# Editing an antibody Fv against an ApeI dehydratase-like protein

We began with an antibody Fv modelled against the N-terminal region of its target, an ApeI dehydratase-like domain-containing protein from a Gammaproteobacteria bacterium. Every structure and binding outcome here came from computation, not experiment.

Target sequence: MLEFDSVDWSDQPPQLVARCRLRADLASFRGHFPSRPLLPAVSQLLIVQDLAARRWGPIVAASRFKFIAPLVPGDTLTVRITPRAASRLDVEIIKQENVATKGTLTVAEP

Starting design: VH: EVQLQQSGAELVKPGASVKLSCTASGFPVSSHKIHWVKQRPEKGLEWIGRISAFYDSIKYDPKFQDKATITADTSSNTAYLQLSSLTSEDTAVYYCAGATPDGLEYWGQGTTLTVSS VL: DIQMTQSPASLSASVGETVTITCRASGNIYNELAWYQQKQGKSPQLLVYNANNLADGVPSRFSGSGSGTQYSLKINSLQPEDFGSYYCQHTSNYPTTFGGGTKLEIK

In silico complex, binder last:
Amino acid sequence: MLEFDSVDWSDQPPQLVARCRLRADLASFRGHFPSRPLLPAVSQLLIVQDLAARRWGPIVAASRFKFIAPLVPGDTLTVRITPRAASRLDVEIIKQENVATKGTLTVAEP
Amino acid sequence: EVQLQQSGAELVKPGASVKLSCTASGFPVSSHKIHWVKQRPEKGLEWIGRISAFYDSIKYDPKFQDKATITADTSSNTAYLQLSSLTSEDTAVYYCAGATPDGLEYWGQGTTLTVSS
Amino acid sequence: DIQMTQSPASLSASVGETVTITCRASGNIYNELAWYQQKQGKSPQLLVYNANNLADGVPSRFSGSGSGTQYSLKINSLQPEDFGSYYCQHTSNYPTTFGGGTKLEIK
């Protein structure tokens, strides 16, 4: 699984900010368009779900995910996870300075 | 301000063990992978290994795998490098460094270890 | 494991000269290469990342280039503060090894 190079808490706005470089040898690129590798949607969901769960505990739902631009080897990613009311987390995956993926995660209630 | 503060110089005898510390300030030690780098007198830099306290994940250069043990304690915000069965080859400055996607961006000041009989 | 061969091991130059330091990797590292500067008695500092991007605050007289297995750091118009040691490091896979270093001395 992809491990982020840095994971920080930002205060403006309050959010978790994680950054990594997508390495060419990442196993998730195998089997997805060998001549044009990309990070599959299911891998993106697993990565952001794992990241969020380490901060907020178990994730019980993912909803309204849009996969706007492909994520490819060599990209530097910024993931922003912003807590909202009602145990909702807003998620963005940013490639360079553009949103490539966005959606919502729901945290299990205590 | 982001800072890595390393423990003070050590003078130890061959065969002993030592534990070097690297305390983060301005960020949680889990926010960055913490790398350890060895530099012997008049020698270059050698990568020892790194820890991610966030992922509970450790990697070593194989040449150090039986020499070094890397740990972290999030409650004290400190990463550690333990060196065992010390010999004169372990005399060096040891650096800790915090990683970003760009590389080793935050460096401690270094800890000098001298192994002498 | 990838081995980095850095050359030259030492280099003497005068203020104002242009110098080039090279690193060769034993396998393709896909531009995942950093350059560090270490001044006497100080910790290393990141200069270049991803082969050709300058770290924040690094003067434009520094430049990185290369691809595949061959990489270079060029310093134009050397200044007194540029003398010291330089290291490359690949970051393509673990272990992330350093080159042997280049000591840049005043002529």

I'll mark binder residues HC for heavy chain or LC for light chain; unmarked residues are the target's. Numbering is sequential along each chain, not by an antibody scheme.

The heavy chain made most of the contacts. HC R50 and HC K33 formed salt bridges with the target's E3 and D5, respectively, while HC S31 paired backbone to backbone with V7. HC F54 and HC Y55 lay between that N-terminal stretch and the helix bearing L51 and R54. HC P101 rested against D5, R19 and C20, and the light chain met R21.

Each trial was built on, and compared with, the best design so far, the incumbent.

Trial 1. With HC R50→K + HC S57→N, affinity was predicted to decrease, so the starting design stayed. Both new side chains preserved the bonds to E3, and HC S31 lost one hydrogen bond to V7 while HC K33 gained one to D5. That exchange did not clearly explain the decline.

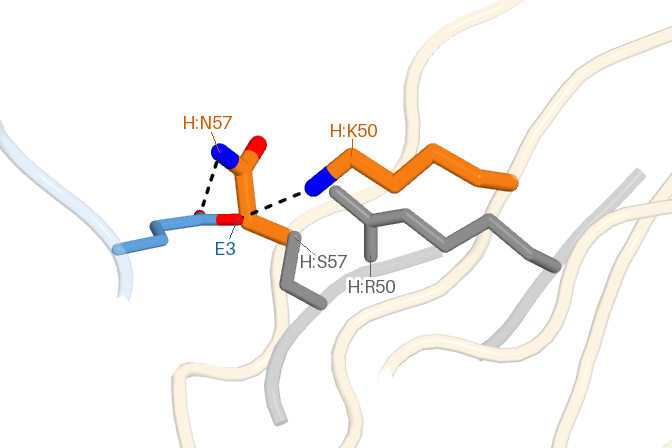
HC R50→K + HC S57→N beside E3, with old side chains gray, new ones orange and target residues blue. Only one of the repeated predictions is pictured each time, with dashes for its possible hydrogen bonds; a bond that most other predictions lack is treated as absent in the text.

Trial 2. Introducing HC Y55→D + HC S57→T sharply lowered predicted affinity. The tyrosine had lain against E3, F4 and R54 and hydrogen-bonded to the F4 backbone; the variant could not be placed reliably. Trading that ring for a negative charge near acidic E3 was a plausible cause.

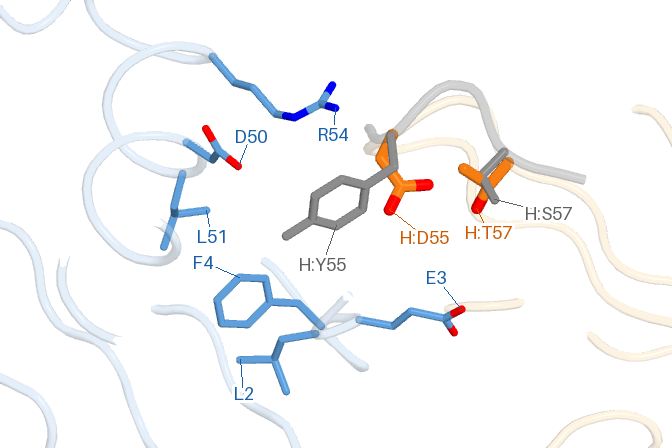
HC Y55→D + HC S57→T near E3, F4 and R54.

Trial 3. The computed binding outcome for HC A99→S + LC T91→V was a gain, making this the incumbent. HC position 99 only grazed D5, before and after. LC position 91 went from brushing R23 to hydrogen-bonding with it through the valine's backbone, suggesting that the loop had settled differently.

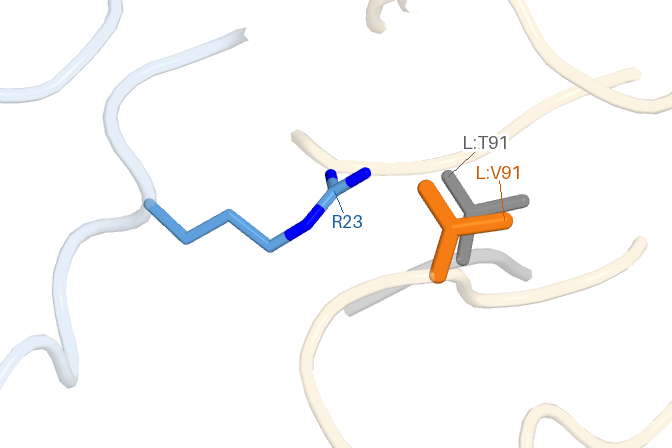
LC T91→V beside R23.

Trial 4. Under HC Y55→R + HC P101→V, modelled binding was far worse. No dependable pose emerged. Arginine may have been repelled by R54, and valine lacked the rigid proline ring that had fitted against D5, R19, C20 and T76.

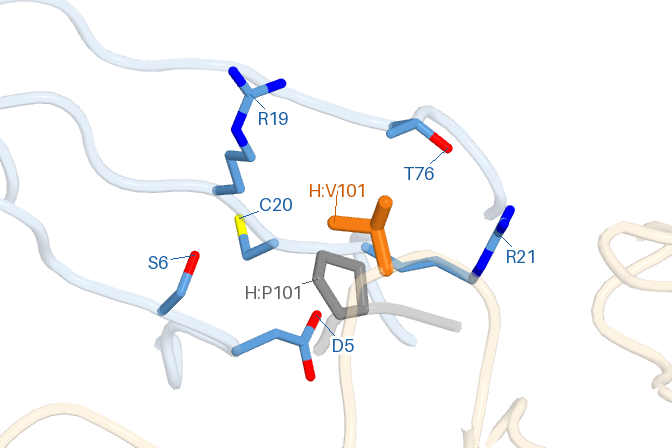
HC P101→V near D5, R19, C20 and T76.

Trial 5. With HC F54→L + HC Y55→N + HC P101→I, affinity was expected to fall steeply. The phenylalanine had nestled against V7, L51 and R54, and the variant's position on the target was uncertain. Removing three packing rings together probably cost too much shape complementarity.

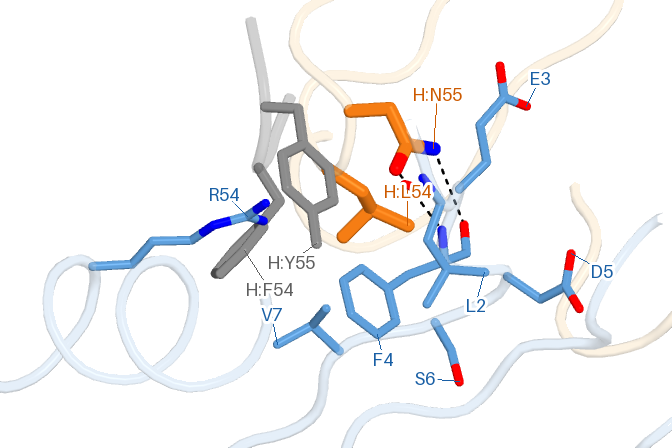
HC F54→L + HC Y55→N near E3, F4, V7 and R54.

Trial 6. Introducing HC H32→R + HC S52→A + HC F54→Y raised predicted affinity, and all three were carried forward. Where histidine had skimmed the target's strand, the longer, positive arginine lay against S6 and formed a salt bridge with D8. HC Y54 kept the aromatic packing and added a hydrogen bond to the L51 backbone, while HC position 52 still hardly met E3. Either new bond could have helped.

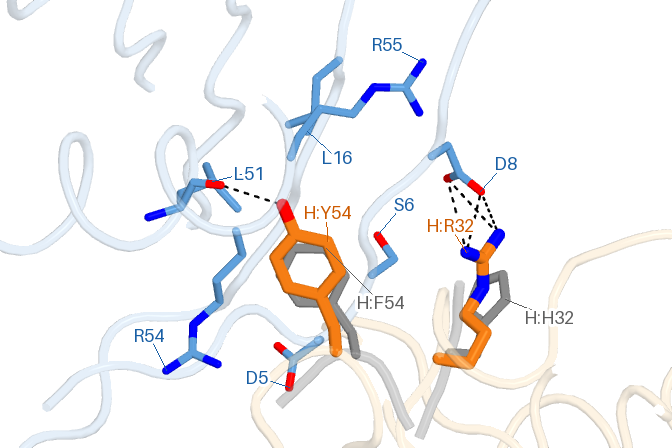
HC H32→R + HC F54→Y with S6, D8, L51 and R54.

Trial 7. For LC E32→D + LC P95→G, the predicted outcome was a gain, giving a new incumbent. The shorter aspartate kept the glutamate's contacts with R23 and the A24 backbone, and LC position 95 had no lasting contact either way. Any benefit may have been indirect: although a few contacts disappeared, HC S99 now bonded to the D5 backbone, LC S92 bonded to D25, and LC V91 leaned on R23.

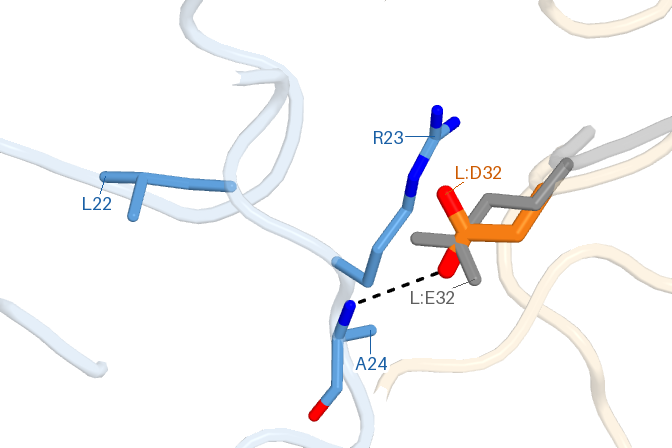
LC E32→D beside L22, R23 and A24.

Trial 8. Under HC R32→Q + HC Y55→L, computed binding was much worse. Neutral glutamine gave up the D8 salt bridge. Leucine still touched E3 but lost R54 and the bond to the F4 backbone, suggesting that hydrophobic bulk alone could not replace tyrosine. HC K33 also lost its salt bridge with D5.

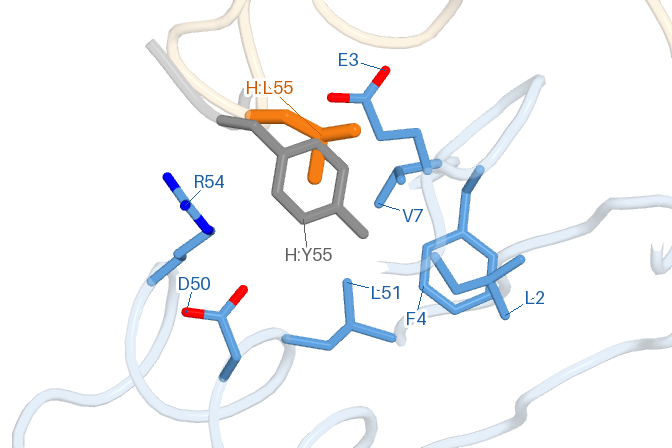
HC Y55→L among E3, F4 and R54.

Trial 9. With HC Y55→S + HC T100→I, affinity was predicted to decrease. Serine scarcely reached E3 and R54, and HC position 100 stayed peripheral. HC Y54 took over the bond to the F4 backbone but surrendered its L51 bond and R54 packing, so one ring apparently could not do the work of two.

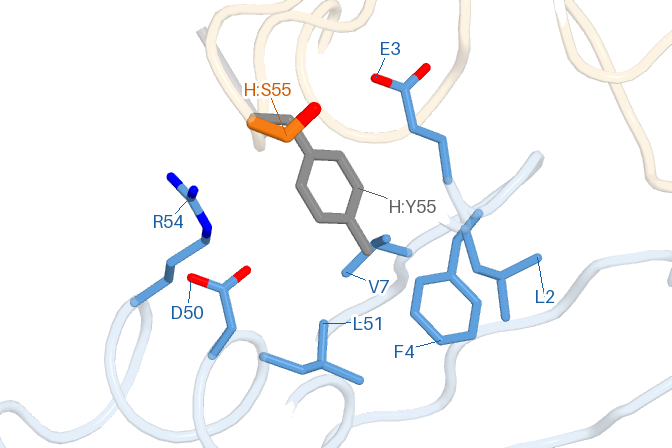
HC Y55→S near E3, F4, L51 and R54.

Trial 10. Introducing HC R32→K + LC Y30→K kept predicted affinity about level, and the incumbent stayed. LC K30 met A24 as the tyrosine had, while HC K32 lost the S6 packing and the D8 salt bridge. Either that bridge was dispensable, or gains elsewhere, including a salt bridge from LC D32 to R23, offset it.

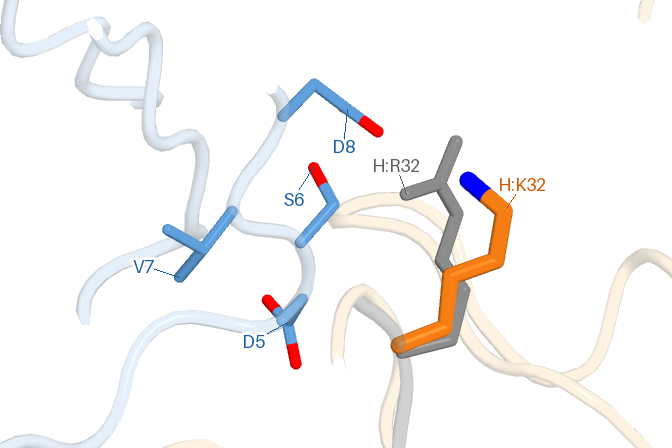
HC R32→K alongside D5, S6, V7 and D8.

Trial 11. The modelled outcome for HC Y54→E + HC Y55→F + LC S92→H was a heavy loss. Glutamate no longer packed against L51 or R54. Phenylalanine packed well but, having no hydroxyl, dropped the bond to the F4 backbone, and histidine lost serine's bond to D25. Any of these could have contributed.

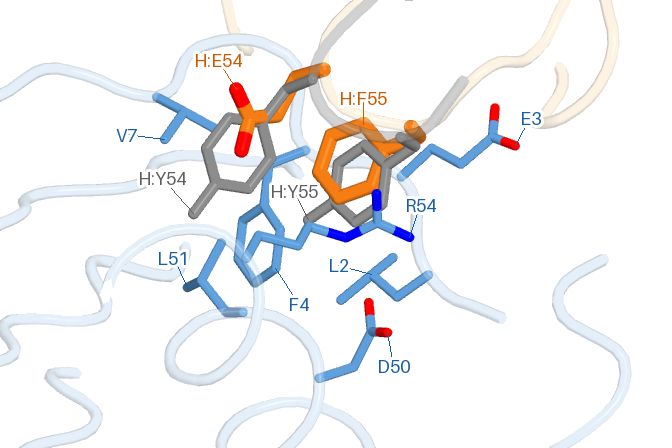
HC Y54→E + HC Y55→F near F4, V7, L51 and R54.

Trial 12. Under HC R32→Y + HC Y55→N + LC V91→Y, predicted binding was far weaker. The new tyrosines kept contact with S6 and R23, respectively, but the D8 salt bridge went. Asparagine bonded to E3 instead of F4, and HC Y54 swapped contacts on the helix for a bond to F4, perhaps again filling in for its missing neighbour.

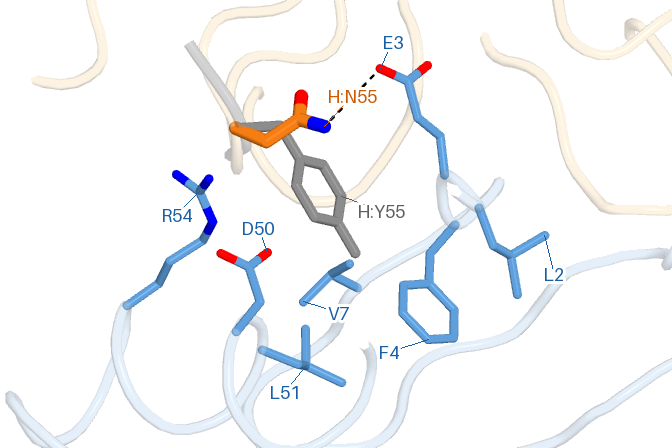
HC Y55→N beside E3, F4 and R54.

Trial 13. With HC R32→Y + HC Y54→P, affinity was expected to drop sharply. The D8 salt bridge became a hydrogen bond, and proline touched only V7, leaving L51 and R54. Proline may also have distorted the loop, and HC K33 lost its salt bridge with D5.

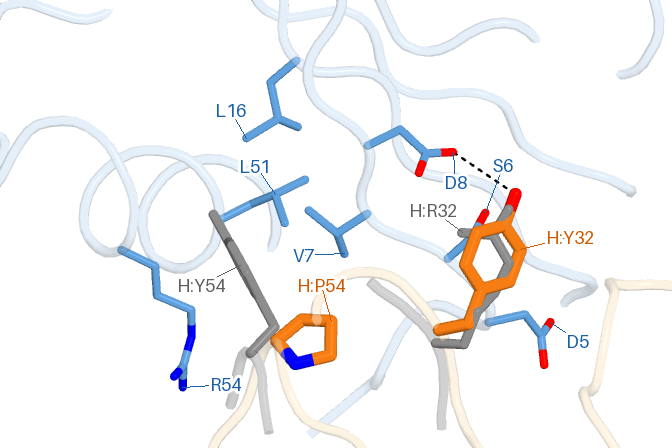
HC R32→Y + HC Y54→P with V7, D8, L51 and R54.

Trial 14. Introducing HC K33→D + HC D56→E + HC T100→H greatly lowered computed affinity. The variant had no trustworthy pose. HC positions 56 and 100 had been marginal contacts, so the likeliest cause was the charge reversal, which put an acid where lysine had engaged acidic E3 and D5.

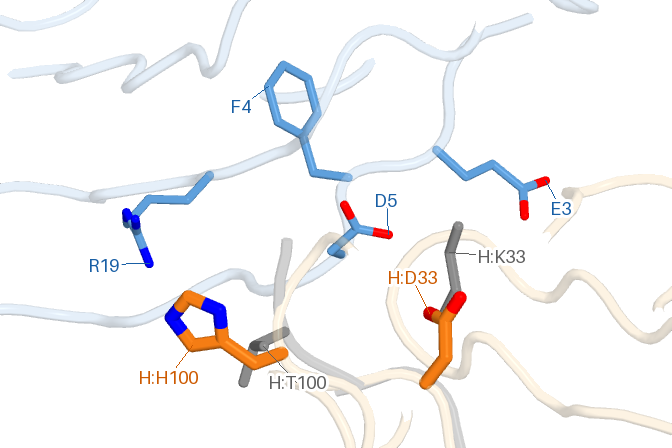
HC K33→D + HC T100→H near E3, D5 and R19, with the variant laid onto the earlier design's pose.

Trial 15. For HC R32→M + LC H90→N + LC S92→G, the predicted outcome against the incumbent was a loss. Uncharged methionine let go of S6 and D8, glycine had no hydroxyl to offer D25, and LC position 90 lost a faint contact with D25. Giving up polar contacts on both chains probably added up.

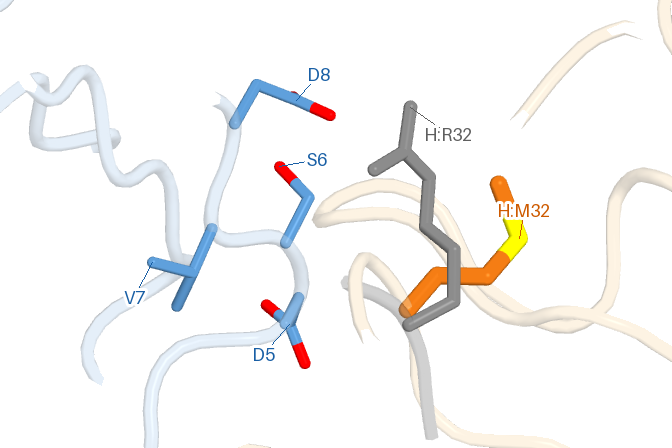
HC R32→M alongside D5, S6, V7 and D8.

The best design was therefore the one from trial 7, predicted to bind far better than the start, with a confidently modelled interface. It carried HC H32→R + HC S52→A + HC F54→Y + HC A99→S + LC E32→D + LC T91→V + LC P95→G.

Final design: VH: EVQLQQSGAELVKPGASVKLSCTASGFPVSSRKIHWVKQRPEKGLEWIGRIAAYYDSIKYDPKFQDKATITADTSSNTAYLQLSSLTSEDTAVYYCAGSTPDGLEYWGQGTTLTVSS VL: DIQMTQSPASLSASVGETVTITCRASGNIYNDLAWYQQKQGKSPQLLVYNANNLADGVPSRFSGSGSGTQYSLKINSLQPEDFGSYYCQHVSNYGTTFGGGTKLEIK

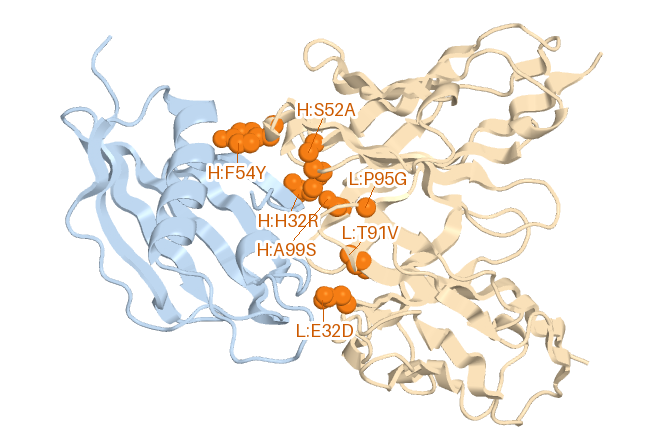
The final complex, with the target pale blue, the binder pale orange and side chains that differ from the start as orange spheres.

So what did this target want? Edits always came in groups, so each position's role was an inference. Above all, the predictions favored tyrosines at HC 54 and HC 55, with rings packed around R54 and hydroxyls reaching the L51 and F4 backbones. Along the acidic N-terminal stretch they favored positive side chains: HC R50 for E3, HC K33 for D5 and, less decisively, HC R32 for D8. They also favored keeping HC P101 against R19 and C20, with small polar HC S99 beside D5. On the target's R23 to A27 loop, the preferred design used compact LC D32, LC V91 and LC S92, supported by the unedited LC N93 and LC Y94.

The predictions went against every variant that replaced HC Y55 or HC P101, removed the aromatic ring at HC 54, took the hydroxyl from LC 92, or made HC 33 acidic.